The target was an AMIN domain-containing protein from unclassified Candidatus Rokubacteria, possibly a single domain of it.

Target sequence: MAYKSFALDKPSRVVVDFERAQLAMADDDTIEVGNAILRRIRSSQSSPTSVRVVLDLARPRPFWIEPQAEGVVIHLGAARRP

Starting antibody Fv, with heavy (HC) and light (LC) chains each numbered sequentially: VH: EVKLEESGGGLVQPGGSMKLSCAASGFTFSDHLMDWVRQSPEKGLEWVAEIRNKQNNYAIHYAESVKGRFTVSRDDSKSSVYLQMNSLRAEDTGIYYCSGDGLLYWGQGTLVTVSA VL: QVVLTQSPGIMSASPGEKVTITCSASSSLSFIYWFQQKPGTSPKLWIYSTSSRVSGVPARFRGSGSGTSYSLTISRMEAEDAATYYCQQSTKLPLTFGGGTKLEIK

Modelled complex:
Amino acid sequence: MAYKSFALDKPSRVVVDFERAQLAMADDDTIEVGNAILRRIRSSQSSPTSVRVVLDLARPRPFWIEPQAEGVVIHLGAARRP
Amino acid sequence: EVKLEESGGGLVQPGGSMKLSCAASGFTFSDHLMDWVRQSPEKGLEWVAEIRNKQNNYAIHYAESVKGRFTVSRDDSKSSVYLQMNSLRAEDTGIYYCSGDGLLYWGQGTLVTVSA
Amino acid sequence: QVVLTQSPGIMSASPGEKVTITCSASSSLSFIYWFQQKPGTSPKLWIYSTSSRVSGVPARFRGSGSGTSYSLTISRMEAEDAATYYCQQSTKLPLTFGGGTKLEIK
Repeated sequence: MAYKSFALDKPSRVVVDFERAQLAMADDDTIEVGNAILRRIRSSQSSPTSVRVVLDLARPRPFWIEPQAEGVVIHLGAARRP
Repeated sequence: EVKLEESGGGLVQPGGSMKLSCAASGFTFSDHLMDWVRQSPEKGLEWVAEIRNKQNNYAIHYAESVKGRFTVSRDDSKSSVYLQMNSLRAEDTGIYYCSGDGLLYWGQGTLVTVSA
Repeated sequence: QVVLTQSPGIMSASPGEKVTITCSASSSLSFIYWFQQKPGTSPKLWIYSTSSRVSGVPARFRGSGSGTSYSLTISRMEAEDAATYYCQQSTKLPLTFGGGTKLEIK
């Protein structure tokens, strides 16, 4: 899966853009999580061919992304694979 | 305004080589995967290759029909993608398009004719 | 690889007629794209996510379908709609296109 990722602050969040991707549902989606690490996950169709996923963080955290055959795993709390 | 401009096409003999170029502007080229797609009357539209962005380690995939003969590359500092074509065959004849952002943006195409 | 079979290969329609073009996939897909191409120009993305129109595409164009069966419908044919239409899948590599449907105006 082709992607780009970056972090933003104020407020703290992780953004992952997926290329060659479509949202499974027709509308933007928000998943409230509300734990000590992650407040919510937001997604939108950011262009006809791209999806943006935003993780709203409870506080700033490093992250890294593990690619998988059908998607990615987003690891919060470390900047790279241990 | 997004612009993609292919160049380098022309007439070449079977077994010959040719390199196509595509210059891009109007979007953040280095963030996006790029594709080559070709078109002929006999086979229609045929995806040729993709090359992914730096974060995805510039991963490359080819159509089986061109694997081992074609090499895709990119130069992010020049906002350009390239297609090196070797061991050309008559069936490689067609219009070659450069395309970006998952086939959202297309150039005008450049004609490649492989004929004795 | 996923084979996309379009039907018909060529058709004609009078202004105001309803036009339906079909695309059948050799395996189940999550979504498809439609492209429009006019002579001497490159393909243009026309429909994404099976049924969503790209900005500037007239409302008379509607995409539908799921699984292995998809269609593109023009509710009322206009002369400017004469073009070749391709379905395209990006679910699996290699990316594949349908053979195209050439739509002519009567």

All structures and effects on binding described here were computed, and none was measured.

The first variant, HC G102V, was a far poorer predicted binder than the starting design, which remained the reference. The CDR-H3 glycine had only grazed target E19 and T49, yet with valine the complex could not be modelled reliably. The site may have lacked room for a side chain, or the loop may have needed glycine's backbone freedom.

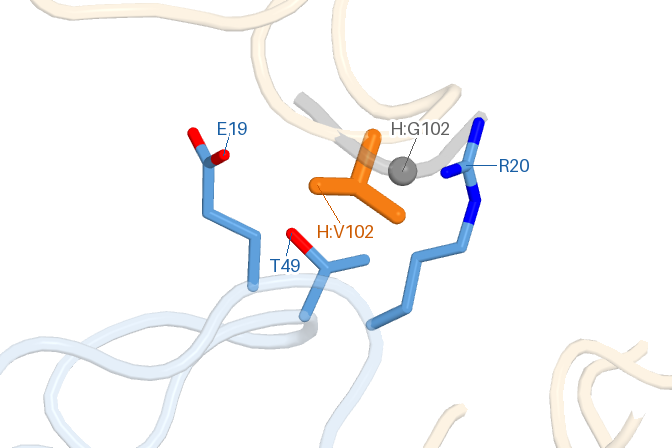
HC G102V near target E19, R20 and T49, with the old side chain in gray, the new one in orange and target residues in blue. Only one of the repeated predictions is pictured each time, with dashes for its possible hydrogen bonds; a bond that most other predictions lack is treated as absent in the text.

Together, LC Y48F and LC L95H improved predicted binding, and this variant became the reference. At framework position 48, phenylalanine lay against target P48 as tyrosine had. In CDR-L3, histidine kept leucine's contact with target R20 and added a hydrogen bond to it, while HC H32 stopped packing against target E19. The new bond was a plausible source of the gain, but this variant could not separate the mutations.

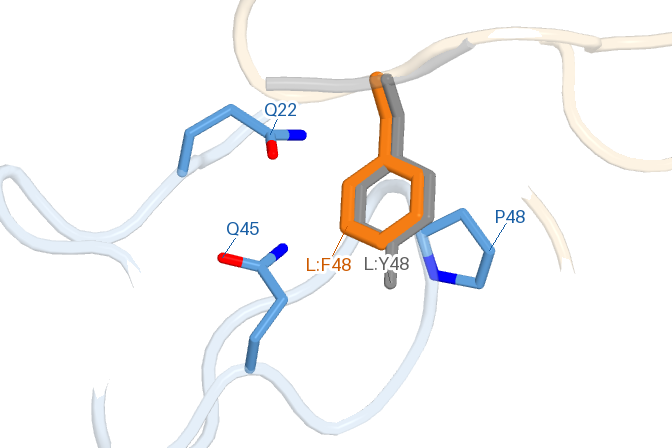
LC Y48F with target Q22, Q45 and P48.

HC E50D underperformed the reference in silico and was dropped. Both acids formed a salt bridge from CDR-H2 to target R20. With aspartate, HC H32 also rested against target E19 and HC L33 against target A2, suggesting that the shorter side chain reached R20 only through a less favorable fit.

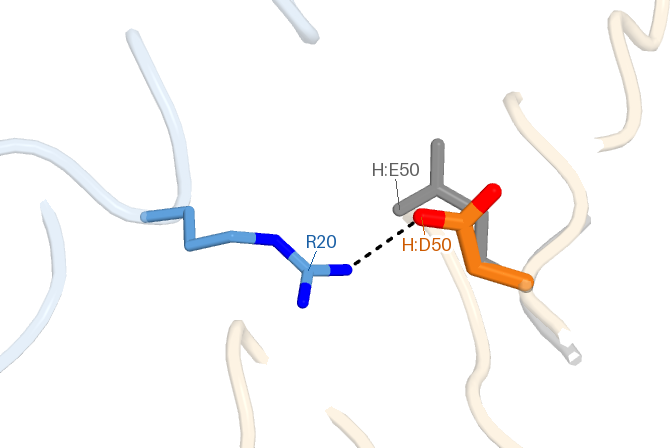
HC E50D with target R20.

With HC D31F, predicted binding was essentially unchanged, and the aspartate was kept. It had both lain against target K4 and paired with its charge, whereas phenylalanine offered only packing. This CDR-H1 salt bridge therefore seemed dispensable, perhaps because a ring against the lysine's aliphatic stem could compensate.

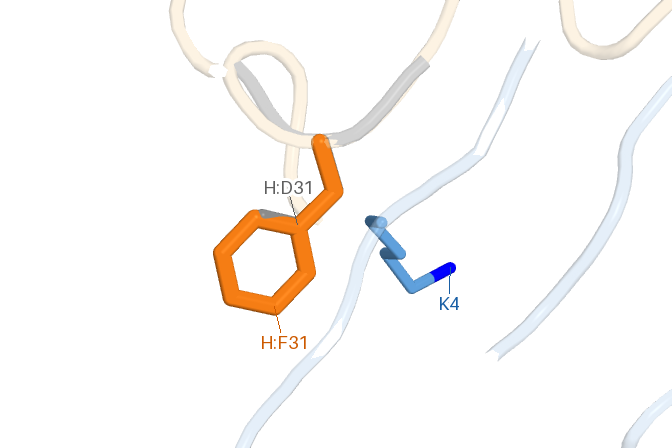
HC D31F with target K4.

HC G102L sharply reduced predicted binding and was discarded. In the reference, glycine lightly brushed target E19, R20 and T49; leucine, like valine, left no dependable model of the complex. Moving the side-chain branch away from the backbone had thus not helped, consistent with a need for a very small or flexible residue.

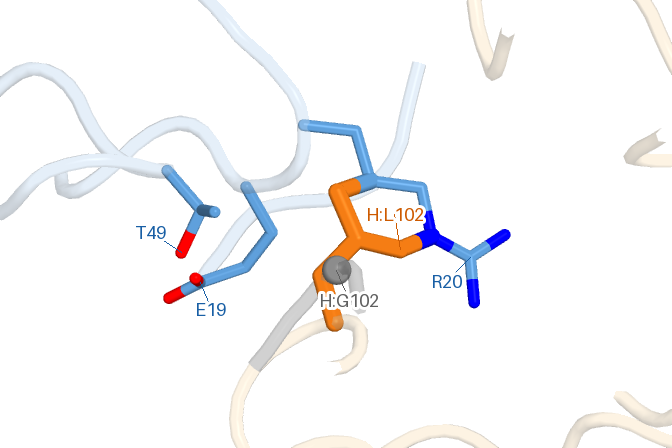
HC G102L with target E19, R20 and T49.

The HC L33Y variant was a much poorer predicted binder and was set aside. The CDR-H1 leucine had nestled against target E19 and R20 while its backbone hydrogen-bonded to E19. No trustworthy binding geometry emerged for tyrosine, whose large ring probably did not fit the space.

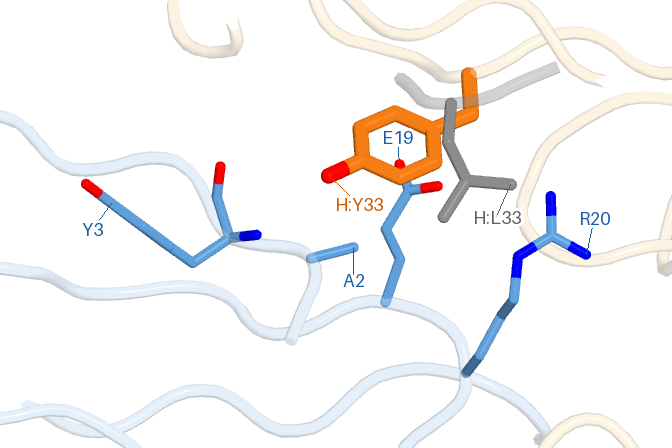
HC L33Y with target A2, Y3, E19 and R20.

HC Q55E outperformed the reference in silico and replaced it. Like glutamine, the CDR-H2 glutamate lay along target Y3, K4 and S5 and hydrogen-bonded to the backbone and side chain of S5. The contacts did not explain the gain, although a carboxylate may have accepted those bonds more strongly or benefited from the nearby positive charge of K4.

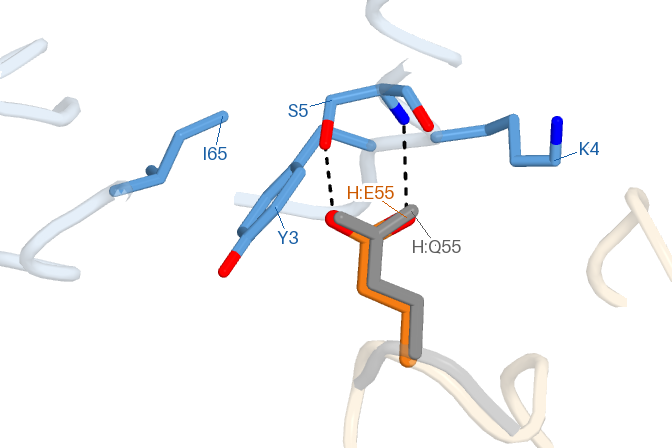
HC Q55E with target Y3, K4, S5 and I65.

Predicted binding fell steeply with HC E50N, which was not retained. The neutral amide could not reproduce glutamate's salt bridge to target R20, and the binder's placement became uncertain. Taken with the milder loss for aspartate, this suggested that the charge was critical and that reach also mattered.

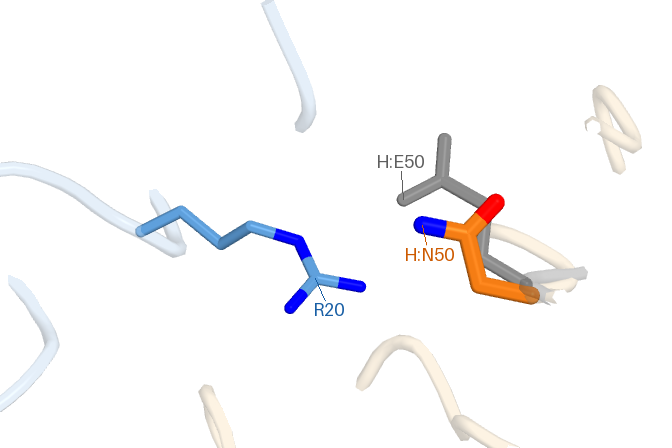
HC E50N, laid onto the reference's pose, with target R20.

HC H32R yielded a better predicted binder, which became the new reference. Histidine had hydrogen-bonded to target E19, whereas arginine formed a salt bridge with target D17. The longer, positively charged side chain apparently let CDR-H1 engage an acid that histidine had not reached.

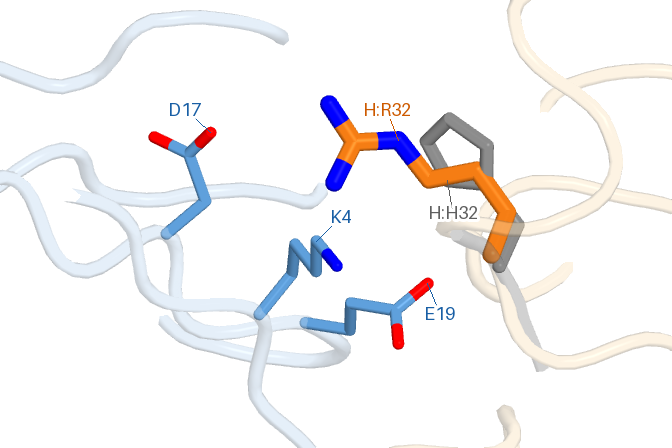
HC H32R with target K4, D17 and E19.

HC D101E left predicted binding about the same and was not carried forward. The CDR-H3 aspartate had hydrogen-bonded to target S50 and, through its backbone, to T49, but sat near the like charge of target E19. Glutamate preserved those bonds, added one to target S47 and avoided E19, against which HC R32 now packed. These seemingly favorable changes brought no net benefit, for reasons the contacts did not reveal.

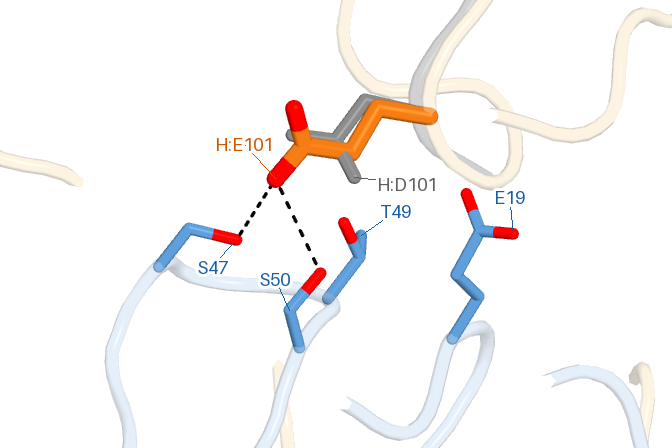
HC D101E with target E19, S47, T49 and S50.

The HC E55R variant underperformed by a wide margin in silico, so glutamate stayed. Arginine still touched target K4 but lost the contact with Y3 and the hydrogen bonds to S5. HC R32 also gave up target D17 and lay near the like charge of K4. The predicted order of glutamate, glutamine and then arginine fitted a site favoring hydrogen-bond acceptors and negative charge.

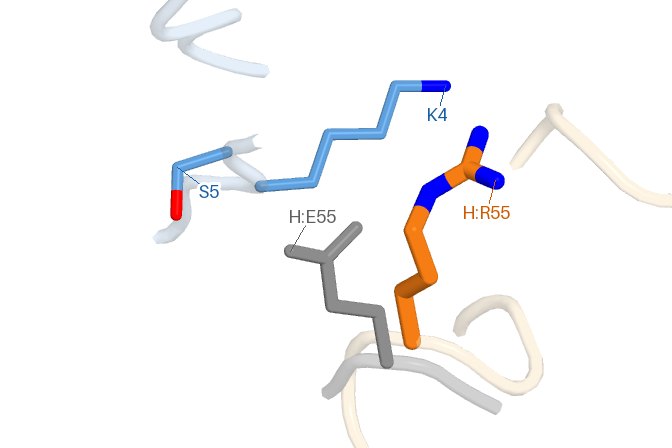
HC E55R with target K4 and S5, the reference binder laid onto the new pose.

LC H95D greatly reduced predicted binding and was rejected. Aspartate stayed against target R20 and exchanged histidine's hydrogen bond for a salt bridge. HC R52 gained contact with target M1 and LC S90 with R20, but the bridge from HC R32 to target D17 disappeared. Since HC D35 and E50 already paired with R20, another acid may have crowded the site with negative charge.

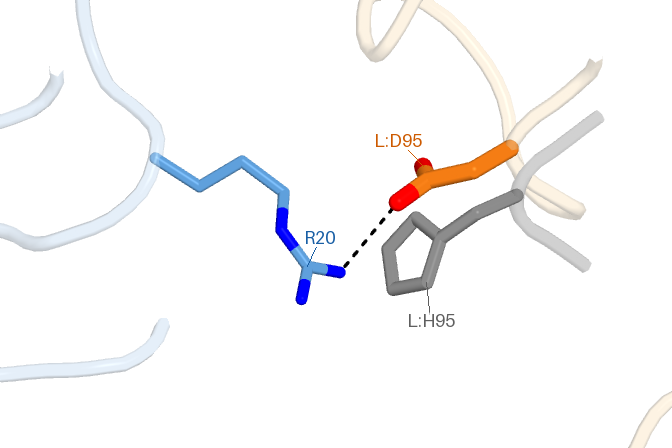
LC H95D with target R20.

Combining HC N56F with LC Y33F gave a far poorer predicted binder, and neither was kept. In CDR-H2, phenylalanine contacted target A2 and Y3 but lacked asparagine's hydrogen bond to the Y3 backbone. In CDR-L1, phenylalanine still lay against target Q22 but lost tyrosine's hydrogen bond to it and the contact with T49. HC N53 and E55 also lost interactions with Y3, HC R32 released target D17, and HC R52 approached the like charge of target R20. Removing polar anchors was the likely cause, though neither mutation could be singled out.

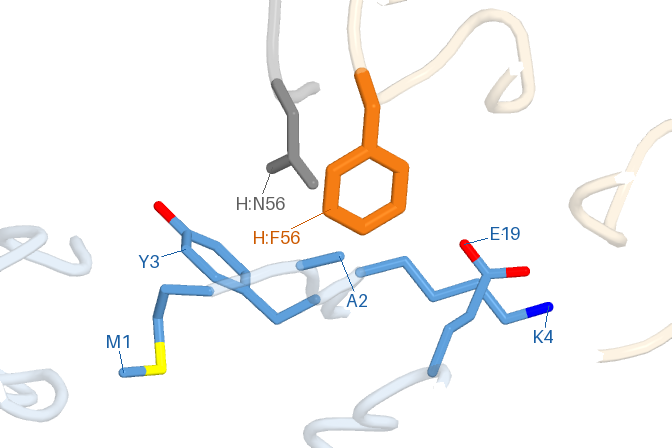
HC N56F with target M1, A2, Y3, K4 and E19.

Predicted binding was also strongly reduced by HC L33N, leaving the reference in place. Asparagine maintained leucine's contacts with target E19 and added a side-chain hydrogen bond, but no longer lay against R20. HC R32 lost target D17, while LC F31 and S90 picked up target A21 and R20, respectively. Alongside the tyrosine result, this implied a preference for a medium-sized nonpolar residue.

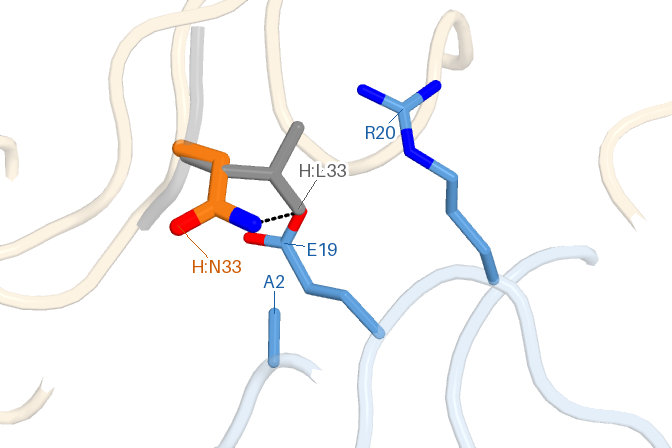
HC L33N with target A2, E19 and R20.

The reversion LC F48Y performed much like the reference in silico, and phenylalanine was retained. Either ring rested against target P48, so the hydroxyl appeared unimportant. This pointed to LC L95H as the main source of the earlier paired gain.

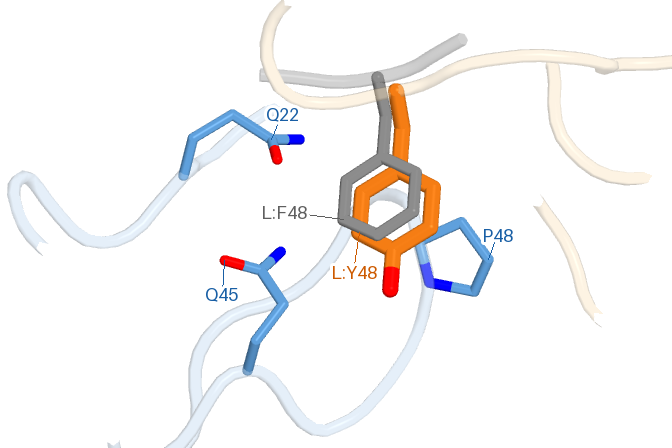
LC F48Y with target Q22, Q45 and P48.

HC R32Y was a poorer predicted binder and was not adopted. Tyrosine hydrogen-bonded to target K4 in place of arginine's salt bridge with D17, and HC D31 lost its own bridge to K4. As with histidine, a hydrogen bond seemed an inadequate substitute for the ion pair with D17.

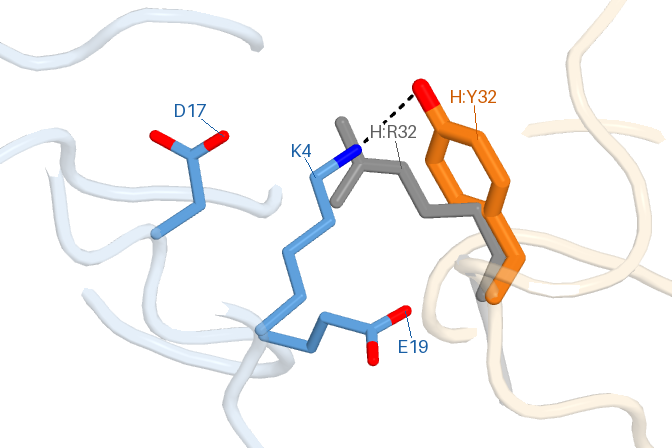
HC R32Y with target K4, D17 and E19.

The pairing of HC R52G and LC H95F markedly underperformed in silico and was discarded. Glycine lost the CDR-H2 arginine's contact with target A2, and phenylalanine lay against target R20 without histidine's hydrogen bond. HC N56 disengaged from target Y3 and HC R32 from D17. New packing of HC R32, HC L33 and LC S90 against target E19, A2 and R20, respectively, evidently did not compensate. Either mutation could have been responsible.

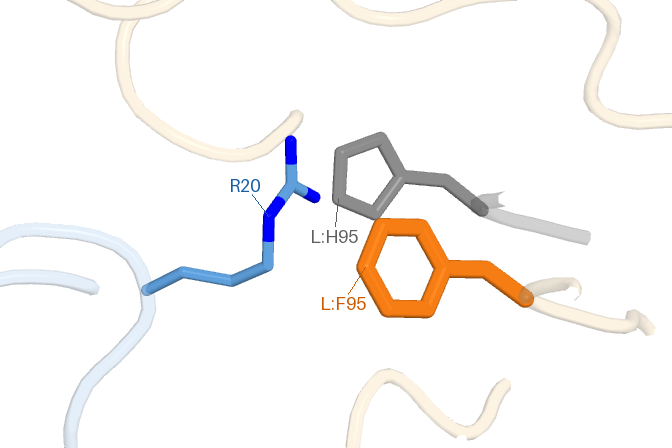
LC H95F with target R20.

The best design carried HC H32R, HC Q55E, LC Y48F and LC L95H, and was a far better predicted binder than the start, with a confidently modelled interface.

Final sequence: VH: EVKLEESGGGLVQPGGSMKLSCAASGFTFSDRLMDWVRQSPEKGLEWVAEIRNKENNYAIHYAESVKGRFTVSRDDSKSSVYLQMNSLRAEDTGIYYCSGDGLLYWGQGTLVTVSA VL: QVVLTQSPGIMSASPGEKVTITCSASSSLSFIYWFQQKPGTSPKLWIFSTSSRVSGVPARFRGSGSGTSYSLTISRMEAEDAATYYCQQSTKLPHTFGGGTKLEIK

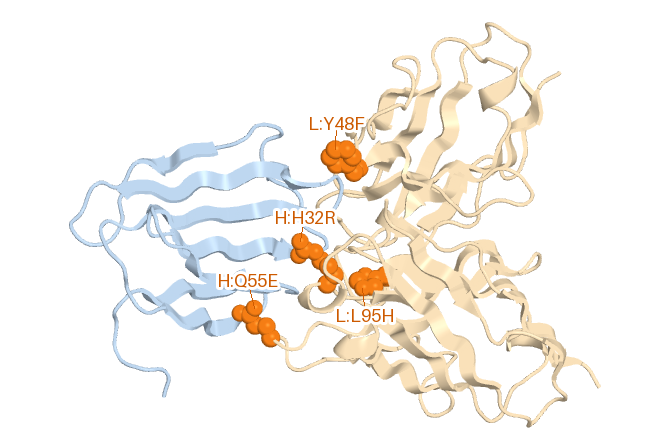
The final complex, with the target in pale blue, the binder in pale orange and side chains differing from the start as orange spheres.

Overall, the predictions favored surrounding target R20 with the acids HC D35 and E50, the nonpolar HC L33 and the hydrogen-bonding LC H95. Target D17 called for a long cationic side chain at HC 32, and the Y3 to S5 strand for glutamate at HC 55. The best design also kept HC N53 and N56 bonded to the target Y3 backbone, LC Y33 and S49 bonded to target Q22, and an aromatic ring at LC 48 against target P48. HC 31 tolerated phenylalanine, and HC 101 either acid. The predictions disfavored replacing HC G102 with bulkier residues, shortening or neutralizing HC E50, and placing a large or polar residue at HC 33, a positive charge at HC 55 or an acid at LC 95.